Redesigning a nanobody against a bacterial phosphoesterase

The target is a phosphoesterase from an Erysipelotrichia bacterium. The site is built mainly from loops and strands, with an acidic stretch lying beside a patch of aromatic and aliphatic side chains.

Target sequence: MVNYTKIVVMSDSHGYSGNVYFVMDKEKDAHYMFHLGDVCDWPDIFDDLVIIKGNNDYFDLPDKIVTEIAGLRFFLIHSHRQSGFNLKNRLVDLAKENDCDIVLYGHTHMYNDEFVDGIRLLNPGSLYYNRDRSDIGYMIIEIFDDKKYTVTRKFL

The binder is a nanobody of 125 residues, with this starting sequence: QVQLVESGGGSVQAGGSLRLSCAASGRTLGLDVLAWFRQAPGKERENVAVIDWVIDRTYYAESVKGRFTISRDNAKNTVYLQMNSLKPEDTAVYYCAARRPSSRLYTDPEKYDYWGQGTQVTVSS

Computed backbone of the complex, before any changes:
Amino acid sequence: MVNYTKIVVMSDSHGYSGNVYFVMDKEKDAHYMFHLGDVCDWPDIFDDLVIIKGNNDYFDLPDKIVTEIAGLRFFLIHSHRQSGFNLKNRLVDLAKENDCDIVLYGHTHMYNDEFVDGIRLLNPGSLYYNRDRSDIGYMIIEIFDDKKYTVTRKFL
Amino acid sequence: QVQLVESGGGSVQAGGSLRLSCAASGRTLGLDVLAWFRQAPGKERENVAVIDWVIDRTYYAESVKGRFTISRDNAKNTVYLQMNSLKPEDTAVYYCAARRPSSRLYTDPEKYDYWGQGTQVTVSS
């Protein structure tokens, strides 16, 4: 039997919780749903959504998550405390310190998918406003046998 | 489908220990929140412990803190409840339950989608 894991990754919805609900409903067959911070709404209104604390969130939420899904280790962080010129190097350092393969981060309101020093850095962009003027969107990660996986950007 | 099967129940004297197991089978992917509940005769089902291994948090009911430990074995898809210093008031049917990860730990039975059939624990004075 082919193993298959679907992860939905979204971020920076800034109180536009209707966009969050839209993505969650559209992708409801996903096994994991992550919001990487600045949800800016009561976390309790979202079932089945794991939320990272952003710089504009004031509820008790995790500042970071290290988790293994289907043999891949993920580091989840909003990144507001790492922001600046060295953001990507700081994210790579955090991933290596935690034996992670992939970093999921938000805050910048810019989609990103790149490898830096063997670590994949992924930012789904914003569900509110992207600084590069791209349409608002999110990310799907699909993991198959032997840790093969794909990353797909989706738009609303 | 998902199946949860509890085992390890039985009778023990007060002060003794038991270790409950909850084996998950079928399509268990994404069910990374496990909980133990219990129900004594004539009482409502109550939460005992919750573990969410995505956010790495646990919860214990006040009545069992310091005596019970919830844990998991990744290799076997099994969750355990180690129950130490057992008291007669711990006598109940113990149920394993599972759900998808969320931002908080739920203690309400209505928040859990998958349930085992239960295992009896009896603690004599």
């Amino acid at each position: 039997m082919v193993n298959y894991t679907k992860i939905v990754v979204m971020s920076d919805s800034h109180g536009y919780s209707g966009n969050v609900y839209f993505v969650m409903d559209k992708e409801k067959d996903a096994h994991y749903m992550f919001h990487l911070g600045d949800v800016c709404d009561w976390p309790d209104i979202f079932d089945d959504l794991v939320i990272i604390k952003g710089n504009n969130d004031y509820f008790d939420l995790p500042d970071k998550i290290v988790t293994e899904i289907a043999g891949l280790r993920f580091f989840l962080i909003h990144s507001h405390r790492q922001s600046g010129f060295n953001l990507k190097n700081r994210l790579v350092d955090l991933a290596k310190e935690n034996d992670c393969d992939i970093v999921l981060y938000g805050h910048t309101h810019m989609y990103n998918d790149e490898f830096v020093d063997g670590i994949r850095l992924l930012n789904p962009g914003s569900l509110y406003y992207n600084r590069d003027r791209s349409d608002i969107g999110y990310m799907i990660i699909e993991i198959f046998d032997d840790k093969k996986y794909t990353v797909t950007r989706k738009f609303l | 489908q998902v199946q949860l099967v509890e085992s390890g129940g039985g009778s023990v004297q007060a002060g003794g220990s038991l270790r409950l197991s909850c084996a998950a089978s079928g399509r268990t992917l994404g069910l990374d929140v496990l909980a133990w509940f219990r129900q004594a005769p004539g009482k409502e089902r109550e939460n005992v412990a919750v573990i969410d291994w995505v956010i790495d948090r646990t919860y214990y009911a006040e009545s069992v803190k310091g005596r019970f430990t919830i844990s998991r074995d990744n290799a076997k898809n099994t969750v355990y409840l180690q129950m130490n210093s057992l008291k007669p008031e711990d006598t109940a049917v113990y149920y394993c339950a599972a759900r998808r990860p969320s931002s908080r730990l739920y203690t309400d039975p209505e928040k859990y989608d998958y349930w085992g059939q239960g295992t009896q624990v009896t603690v004599s004075s």

Numbering runs sequentially along each chain and follows no antibody scheme. All the structures and binding effects here come from prediction, not measurement.

In the starting model, CDR1 lies against target His31 and Tyr32, CDR2 reaches target Phe34 and Ile65, and CDR3 follows the target segment from Asp44 to Ile51. Each variant makes one change to the running best, which is initially the starting design.

Let's talk about Trp53Ile, in CDR2. It is predicted to hurt binding badly, so tryptophan stays. The indole only grazes target Thr67, yet with isoleucine the nanobody cannot be placed reliably on the target. So slight a contact does not explain the loss. The large ring may support the shape of the binder's own loops.

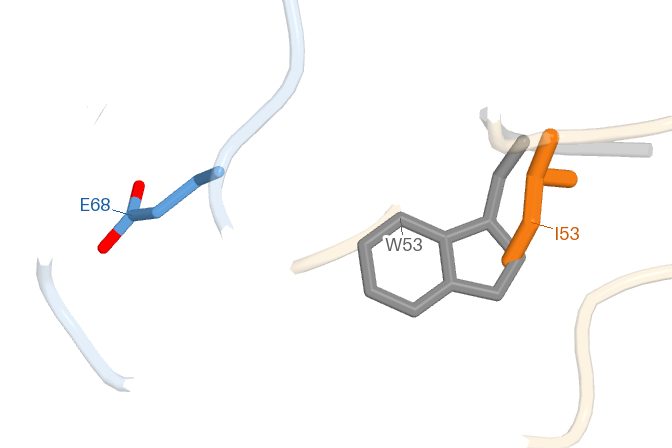
Trp53Ile near target Glu68, with the old side chain in gray, the new one in orange and the target in blue. Here and below, any dashes link polar atoms that lie close in one sampled model; the description keeps to bonds found in a majority of the models.

For the Tyr106His variant, in CDR3, predicted affinity stays about level with the running best. The tyrosine just brushes target Asp47, and the smaller histidine finds no lasting contact. In this setting there seems to be little to lose at the position, and the change is not carried forward.

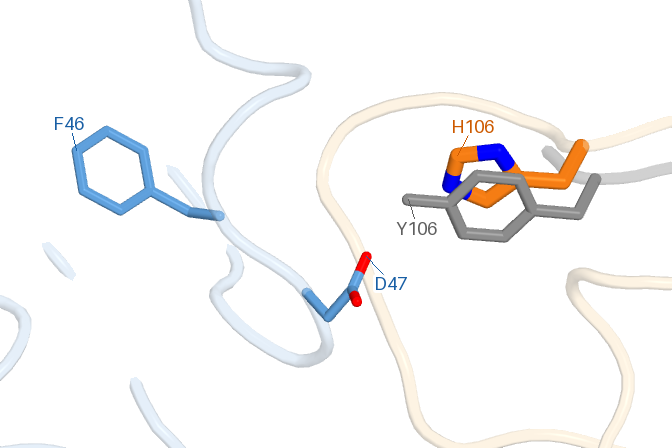
Tyr106His beside target Phe46 and Asp47.

If Arg100Ala is engineered into CDR3, the target is expected to find the nanobody a looser partner. The arginine rests against target Asp48, forms a salt bridge with it and hydrogen-bonds to the backbone of target Ala30. Alanine still touches Asp48, but a methyl group offers neither charge nor a hydrogen-bond donor, which probably accounts for the loss. Arginine stays.

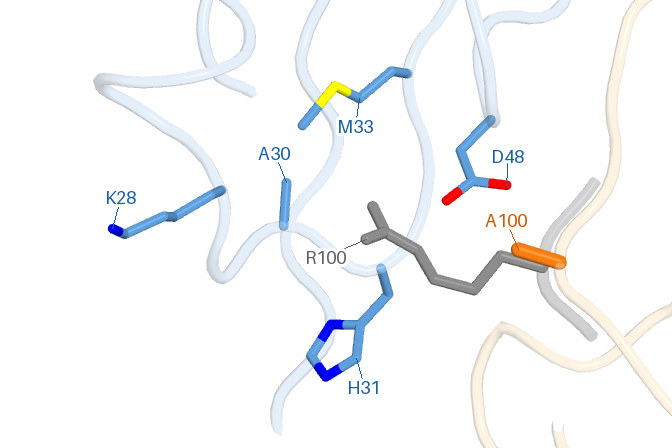
Arg100Ala among target Lys28, Ala30, His31, Met33 and Asp48.

The computed effect of Leu29Ala, in CDR1, is favorable to binding. Leucine lies against target Thr5 and His31, while alanine keeps only the His31 contact. Elsewhere, binder Arg100 gains a hydrogen bond to the backbone of target Lys28. Trimming the side chain may let the neighboring loops settle more comfortably against the target. This variant becomes the running best.

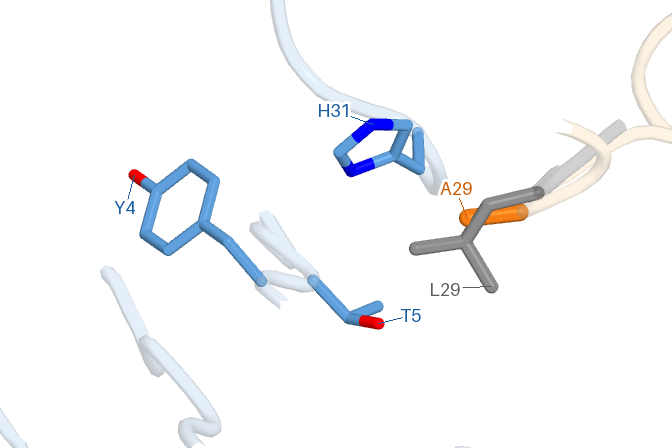
Leu29Ala beside target Tyr4, Thr5 and His31.

Relative to the running best, Asp56Gly in CDR2 makes the predicted interaction much weaker. The aspartate has no persistent contact with the target, but the glycine variant has no well-defined binding pose. The contacts give no explanation. Glycine allows a backbone much more freedom, so it may loosen a loop that needs to hold its shape. Aspartate is retained.

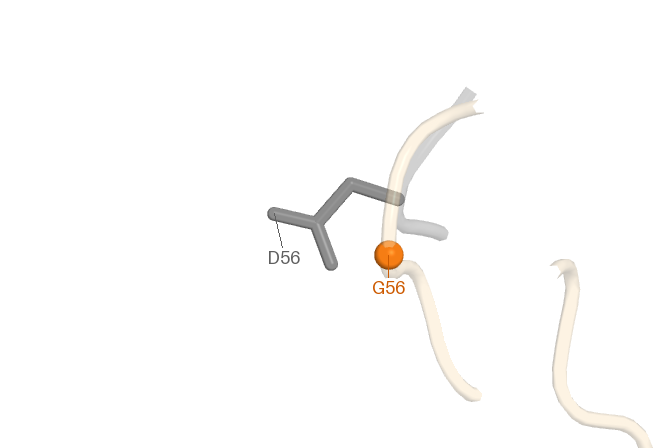
Asp56Gly laid onto the earlier design's pose, with no target residue close enough to draw.

Against the running best, Ile55Leu in CDR2 likely wins on binding, as modelled. Isoleucine only skims target Val50, Pro62 and Ile65, whereas leucine nestles against Val50 and Ile65. The side chains are the same size, but leucine branches farther from the backbone, which seems to suit this hydrophobic patch. The gain comes despite the loss of salt bridges from binder Arg57 to target Asp60 and from binder Arg104 to target Asp44. Leu55 joins Ala29 in the running best.

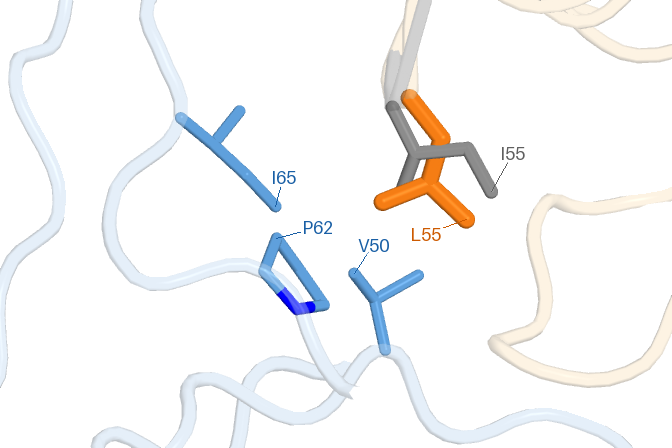
Ile55Leu with target Val50, Pro62 and Ile65.

Now take Arg104Tyr, in CDR3. It is predicted to hurt binding severely. Arginine lies along target Asp44 and hydrogen-bonds to its backbone. Tyrosine stays against Asp44 and makes a hydrogen bond to target Asp47 instead. That looks like a fair exchange, but it removes a positive charge from an acidic neighborhood, which may matter even without a direct salt bridge. Arginine stays.

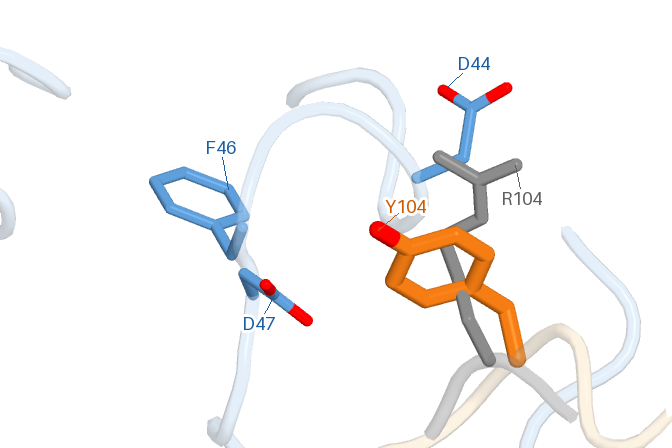
Arg104Tyr beside target Asp44, Phe46 and Asp47.

For the Tyr106Ile variant, computed affinity stays roughly level. In the running best, the tyrosine now hydrogen-bonds to target Asp47, which the nonpolar isoleucine can only brush. Binder Arg104 picks up a salt bridge to that aspartate, perhaps compensating, while binder Val54 loses its contact with target Tyr32. The running best is unchanged.

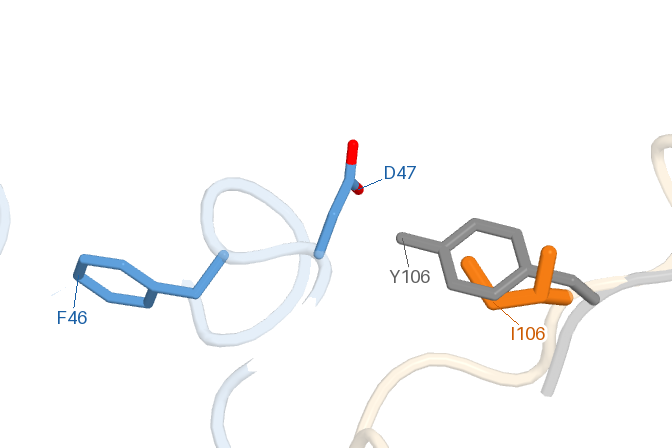
Tyr106Ile next to target Phe46 and Asp47.

If Arg99Glu is built into CDR3, the nanobody is predicted to be a far looser partner. Arginine forms a salt bridge with target Asp48, and with glutamate in its place no dependable pose emerges. The reversal would set a carboxylate near target Asp47 and Asp48, so the likely cause is attraction turned into repulsion. The change is dropped.

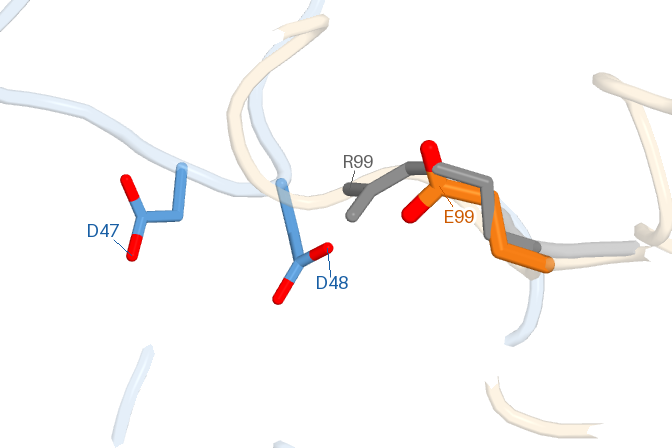
Arg99Glu laid onto the earlier design's pose, with target Asp47 and Asp48.

The modelled effect of Lys111Leu, in CDR3, is unfavorable to binding. At this stage the lysine makes only glancing contact with target Asp47, and leucine makes none that lasts. Binder Arg104 gains a salt bridge to that aspartate and binder Tyr106 settles against it, but the variant still falls short. Lysine stays, and its value may lie in attracting the acidic loop from a distance.

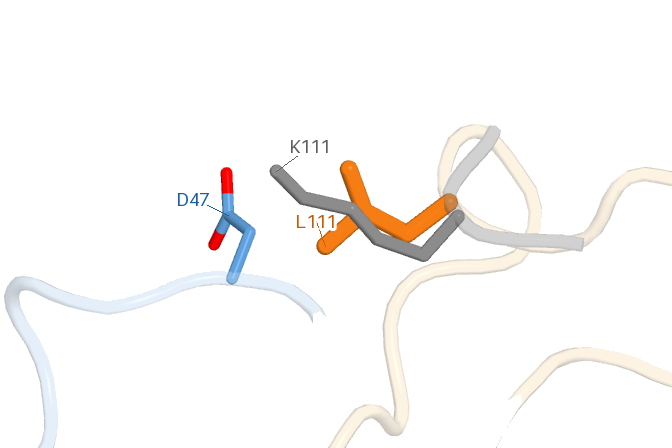
Lys111Leu near target Asp47.

Relative to the running best, Ser103Asp in CDR3 makes the computed interaction far weaker. The serine pairs backbone to backbone with target Leu49, and its hydroxyl hydrogen-bonds to the backbone of target Ile51. With aspartate, the placement of the nanobody becomes uncertain. A larger, charged group that cannot donate a hydrogen bond is probably a poor fit so near the target's main chain and acidic residues. Serine is kept.

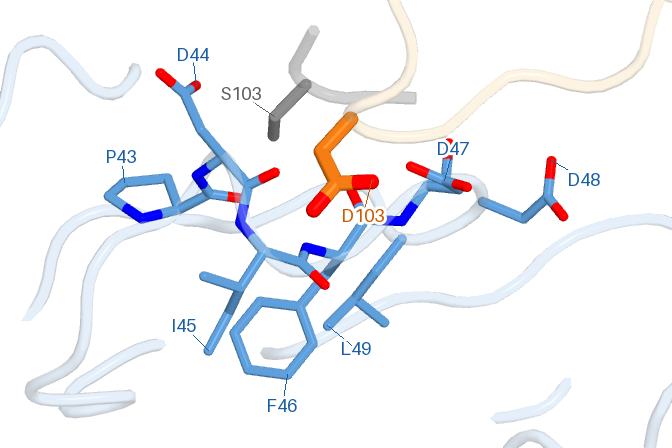
Ser103Asp laid onto the earlier design's pose, with the target segment from Pro43 to Leu49.

Against the running best, Tyr106Trp likely ties on predicted binding. The tyrosine's hydrogen bond to target Asp47 gives way to an indole that leans on the same residue and hydrogen-bonds to its backbone. There is apparently room for a larger ring here, but the added contact brings no clear benefit, and tyrosine remains.

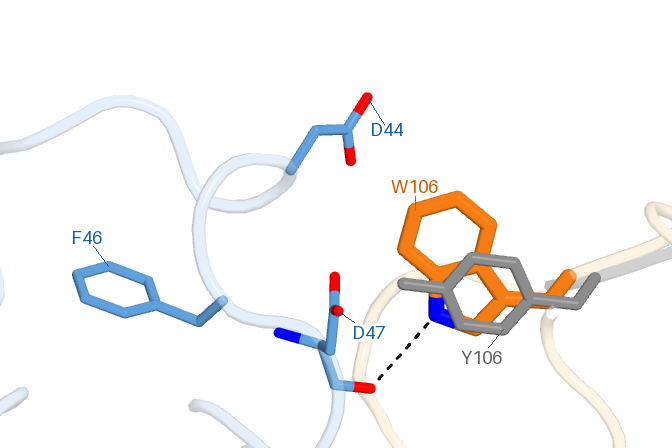
Tyr106Trp beside target Asp44, Phe46 and Asp47.

Let's turn to Ser103Gly, which is predicted to hurt binding greatly. The serine's hydrogen bonds to target Leu49 and Ile51 disappear, leaving faint contact with target Leu49 and Val50. Binder Arg100 also comes away from target His31, although binder Arg104 regains its salt bridge to target Asp44. Glycine could in principle keep the backbone pairing, so its loss suggests that the side chain helps hold the main chain in register. Serine stays.

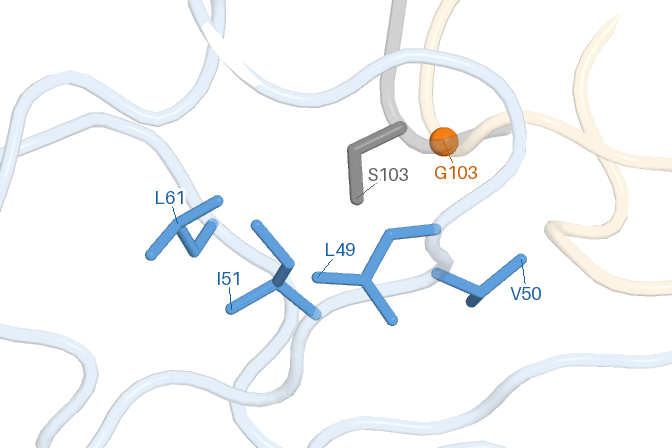
Ser103Gly with target Leu49, Val50, Ile51 and Leu61.

For the Asp32Leu variant, in CDR1, predicted affinity falls steeply. The binder's aspartate both touches target Tyr32 and hydrogen-bonds to it. Leucine has a similar branched shape and keeps the contact, but cannot make the bond. Binder Val54 also loses touch with that tyrosine, while binder Ser102 gains a hydrogen bond to the backbone of target Asp48. The target tyrosine appears to need a polar partner here, and the change is set aside.

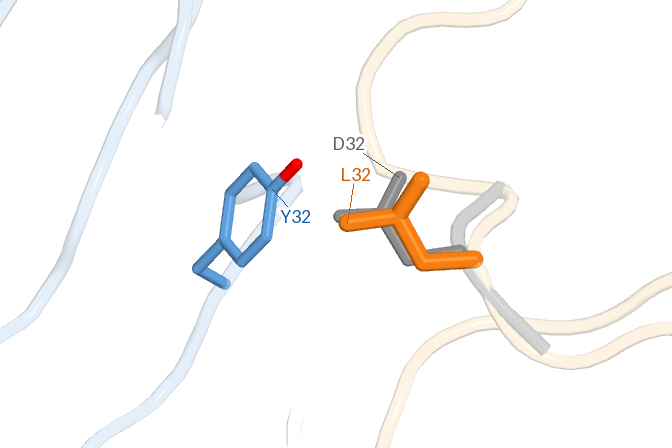
Binder Asp32Leu beside target Tyr32.

If Ser103Thr is engineered in, the target is expected to find the nanobody an essentially unchanged partner. Threonine preserves the backbone pairing with target Leu49, and its hydroxyl bonds to the backbones of target Leu49 and Ile51. Binder Lys76 also gains a hydrogen bond to the backbone of target Glu68. Taken with aspartate and glycine, this points to a small hydroxyl-bearing side chain as the requirement. With no clear gain, the running best keeps serine.

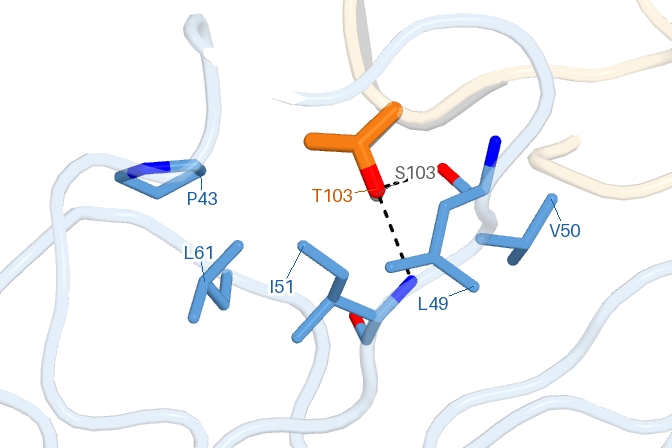
Ser103Thr among target Pro43, Leu49, Val50, Ile51 and Leu61.

Against the running best, which now carries Ala29 and Leu55, a repeat of Tyr106His likely wins on predicted binding and is carried forward. Where tyrosine hydrogen-bonds to target Asp47, histidine rests against that residue and bonds to its backbone. Binder Arg104 gains a salt bridge to the same aspartate, binder Pro101 meets target Val50, and binder Arg27 meets target Met1. In exchange, binder Val54 and Leu55 lose their contacts with target Tyr32 and Ile65, respectively.

The same change is neutral in the starting design, so its benefit seems to depend on Ala29, Leu55 or both. Tryptophan makes similar local contacts without a gain, which suggests that the advantage lies in how the wider interface settles around the smaller ring.

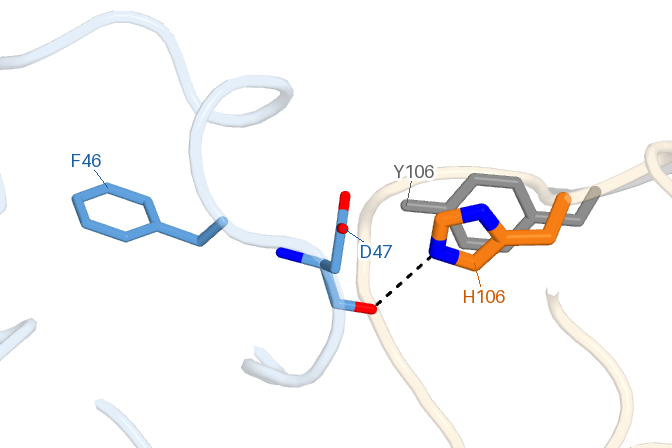
Tyr106His with target Phe46 and Asp47.

The computed effect of Pro101Leu, in CDR3, is unfavorable to binding. Proline sits against target Tyr32 and Val50, while leucine keeps only Val50. Binder Leu55 recovers its contact with target Ile65, but that does not make up the difference. The proline ring probably contributes both a snug fit to the tyrosine and stiffness to the loop, and it stays.

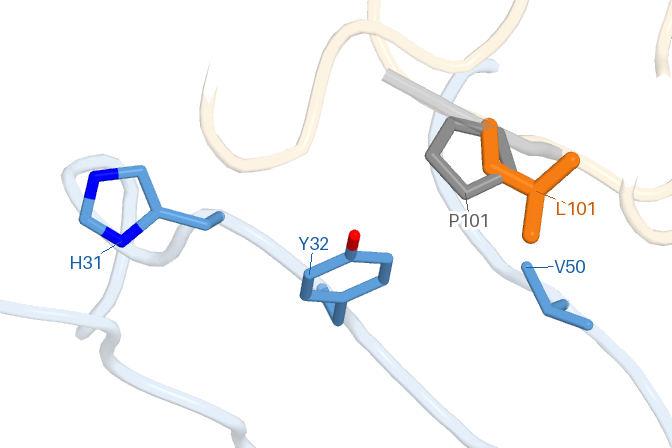
Pro101Leu beside target His31, Tyr32 and Val50.

Relative to the running best, Gly30Asp in CDR1 makes the predicted interaction weaker. The glycine backbone hydrogen-bonds to target Tyr32. Aspartate loses that bond and only grazes target His31, and binder Arg27 parts from target Met1. Glycine may permit a backbone conformation or a close approach that aspartate cannot match. The change is not kept.

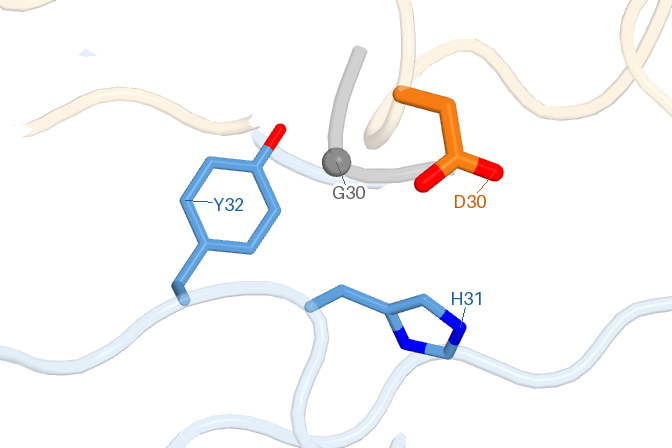
Gly30Asp near target His31 and Tyr32.

The best design overall therefore carries Leu29Ala, Ile55Leu and Tyr106His. It is predicted to bind far better than the starting nanobody, and its interface is modelled with confidence.

Final sequence: QVQLVESGGGSVQAGGSLRLSCAASGRTAGLDVLAWFRQAPGKERENVAVIDWVLDRTYYAESVKGRFTISRDNAKNTVYLQMNSLKPEDTAVYYCAARRPSSRLHTDPEKYDYWGQGTQVTVSS

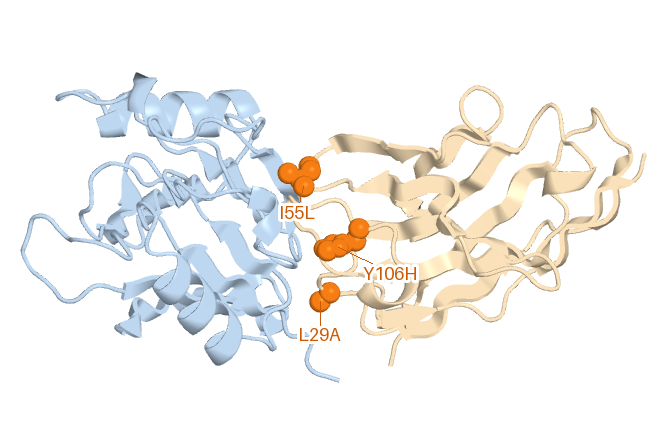
The whole final complex, with the target in pale blue, the binder in pale orange and the side chains from Leu29Ala, Ile55Leu and Tyr106His as orange spheres.

For this target, the predictions favor a positively charged CDR3 laid along the acidic stretch. Binder Arg99 and Arg100 pair with target Asp48, and binder Arg104 and Lys111 with target Asp47. The same loop grips the target's main chain at Leu49 and Ile51 through binder position 103, where serine or threonine serves. Around target Tyr32, the models prefer a binder with glycine at 30, a hydrogen-bonding aspartate at 32 and proline at 101.

The predicted gains come from modest adjustments of fit around these anchors: a small alanine at binder position 29, leucine at 55 facing the hydrophobic patch at target Val50 and, with those in place, histidine at the otherwise tolerant position 106. The predictions argue against removing or reversing the positive charges in CDR3, giving up the hydroxyl at 103, or disturbing the partners of target Tyr32. They also favor keeping binder Trp53 and Asp56, since the replacements tried there are costly even though these residues make little or no contact with the target.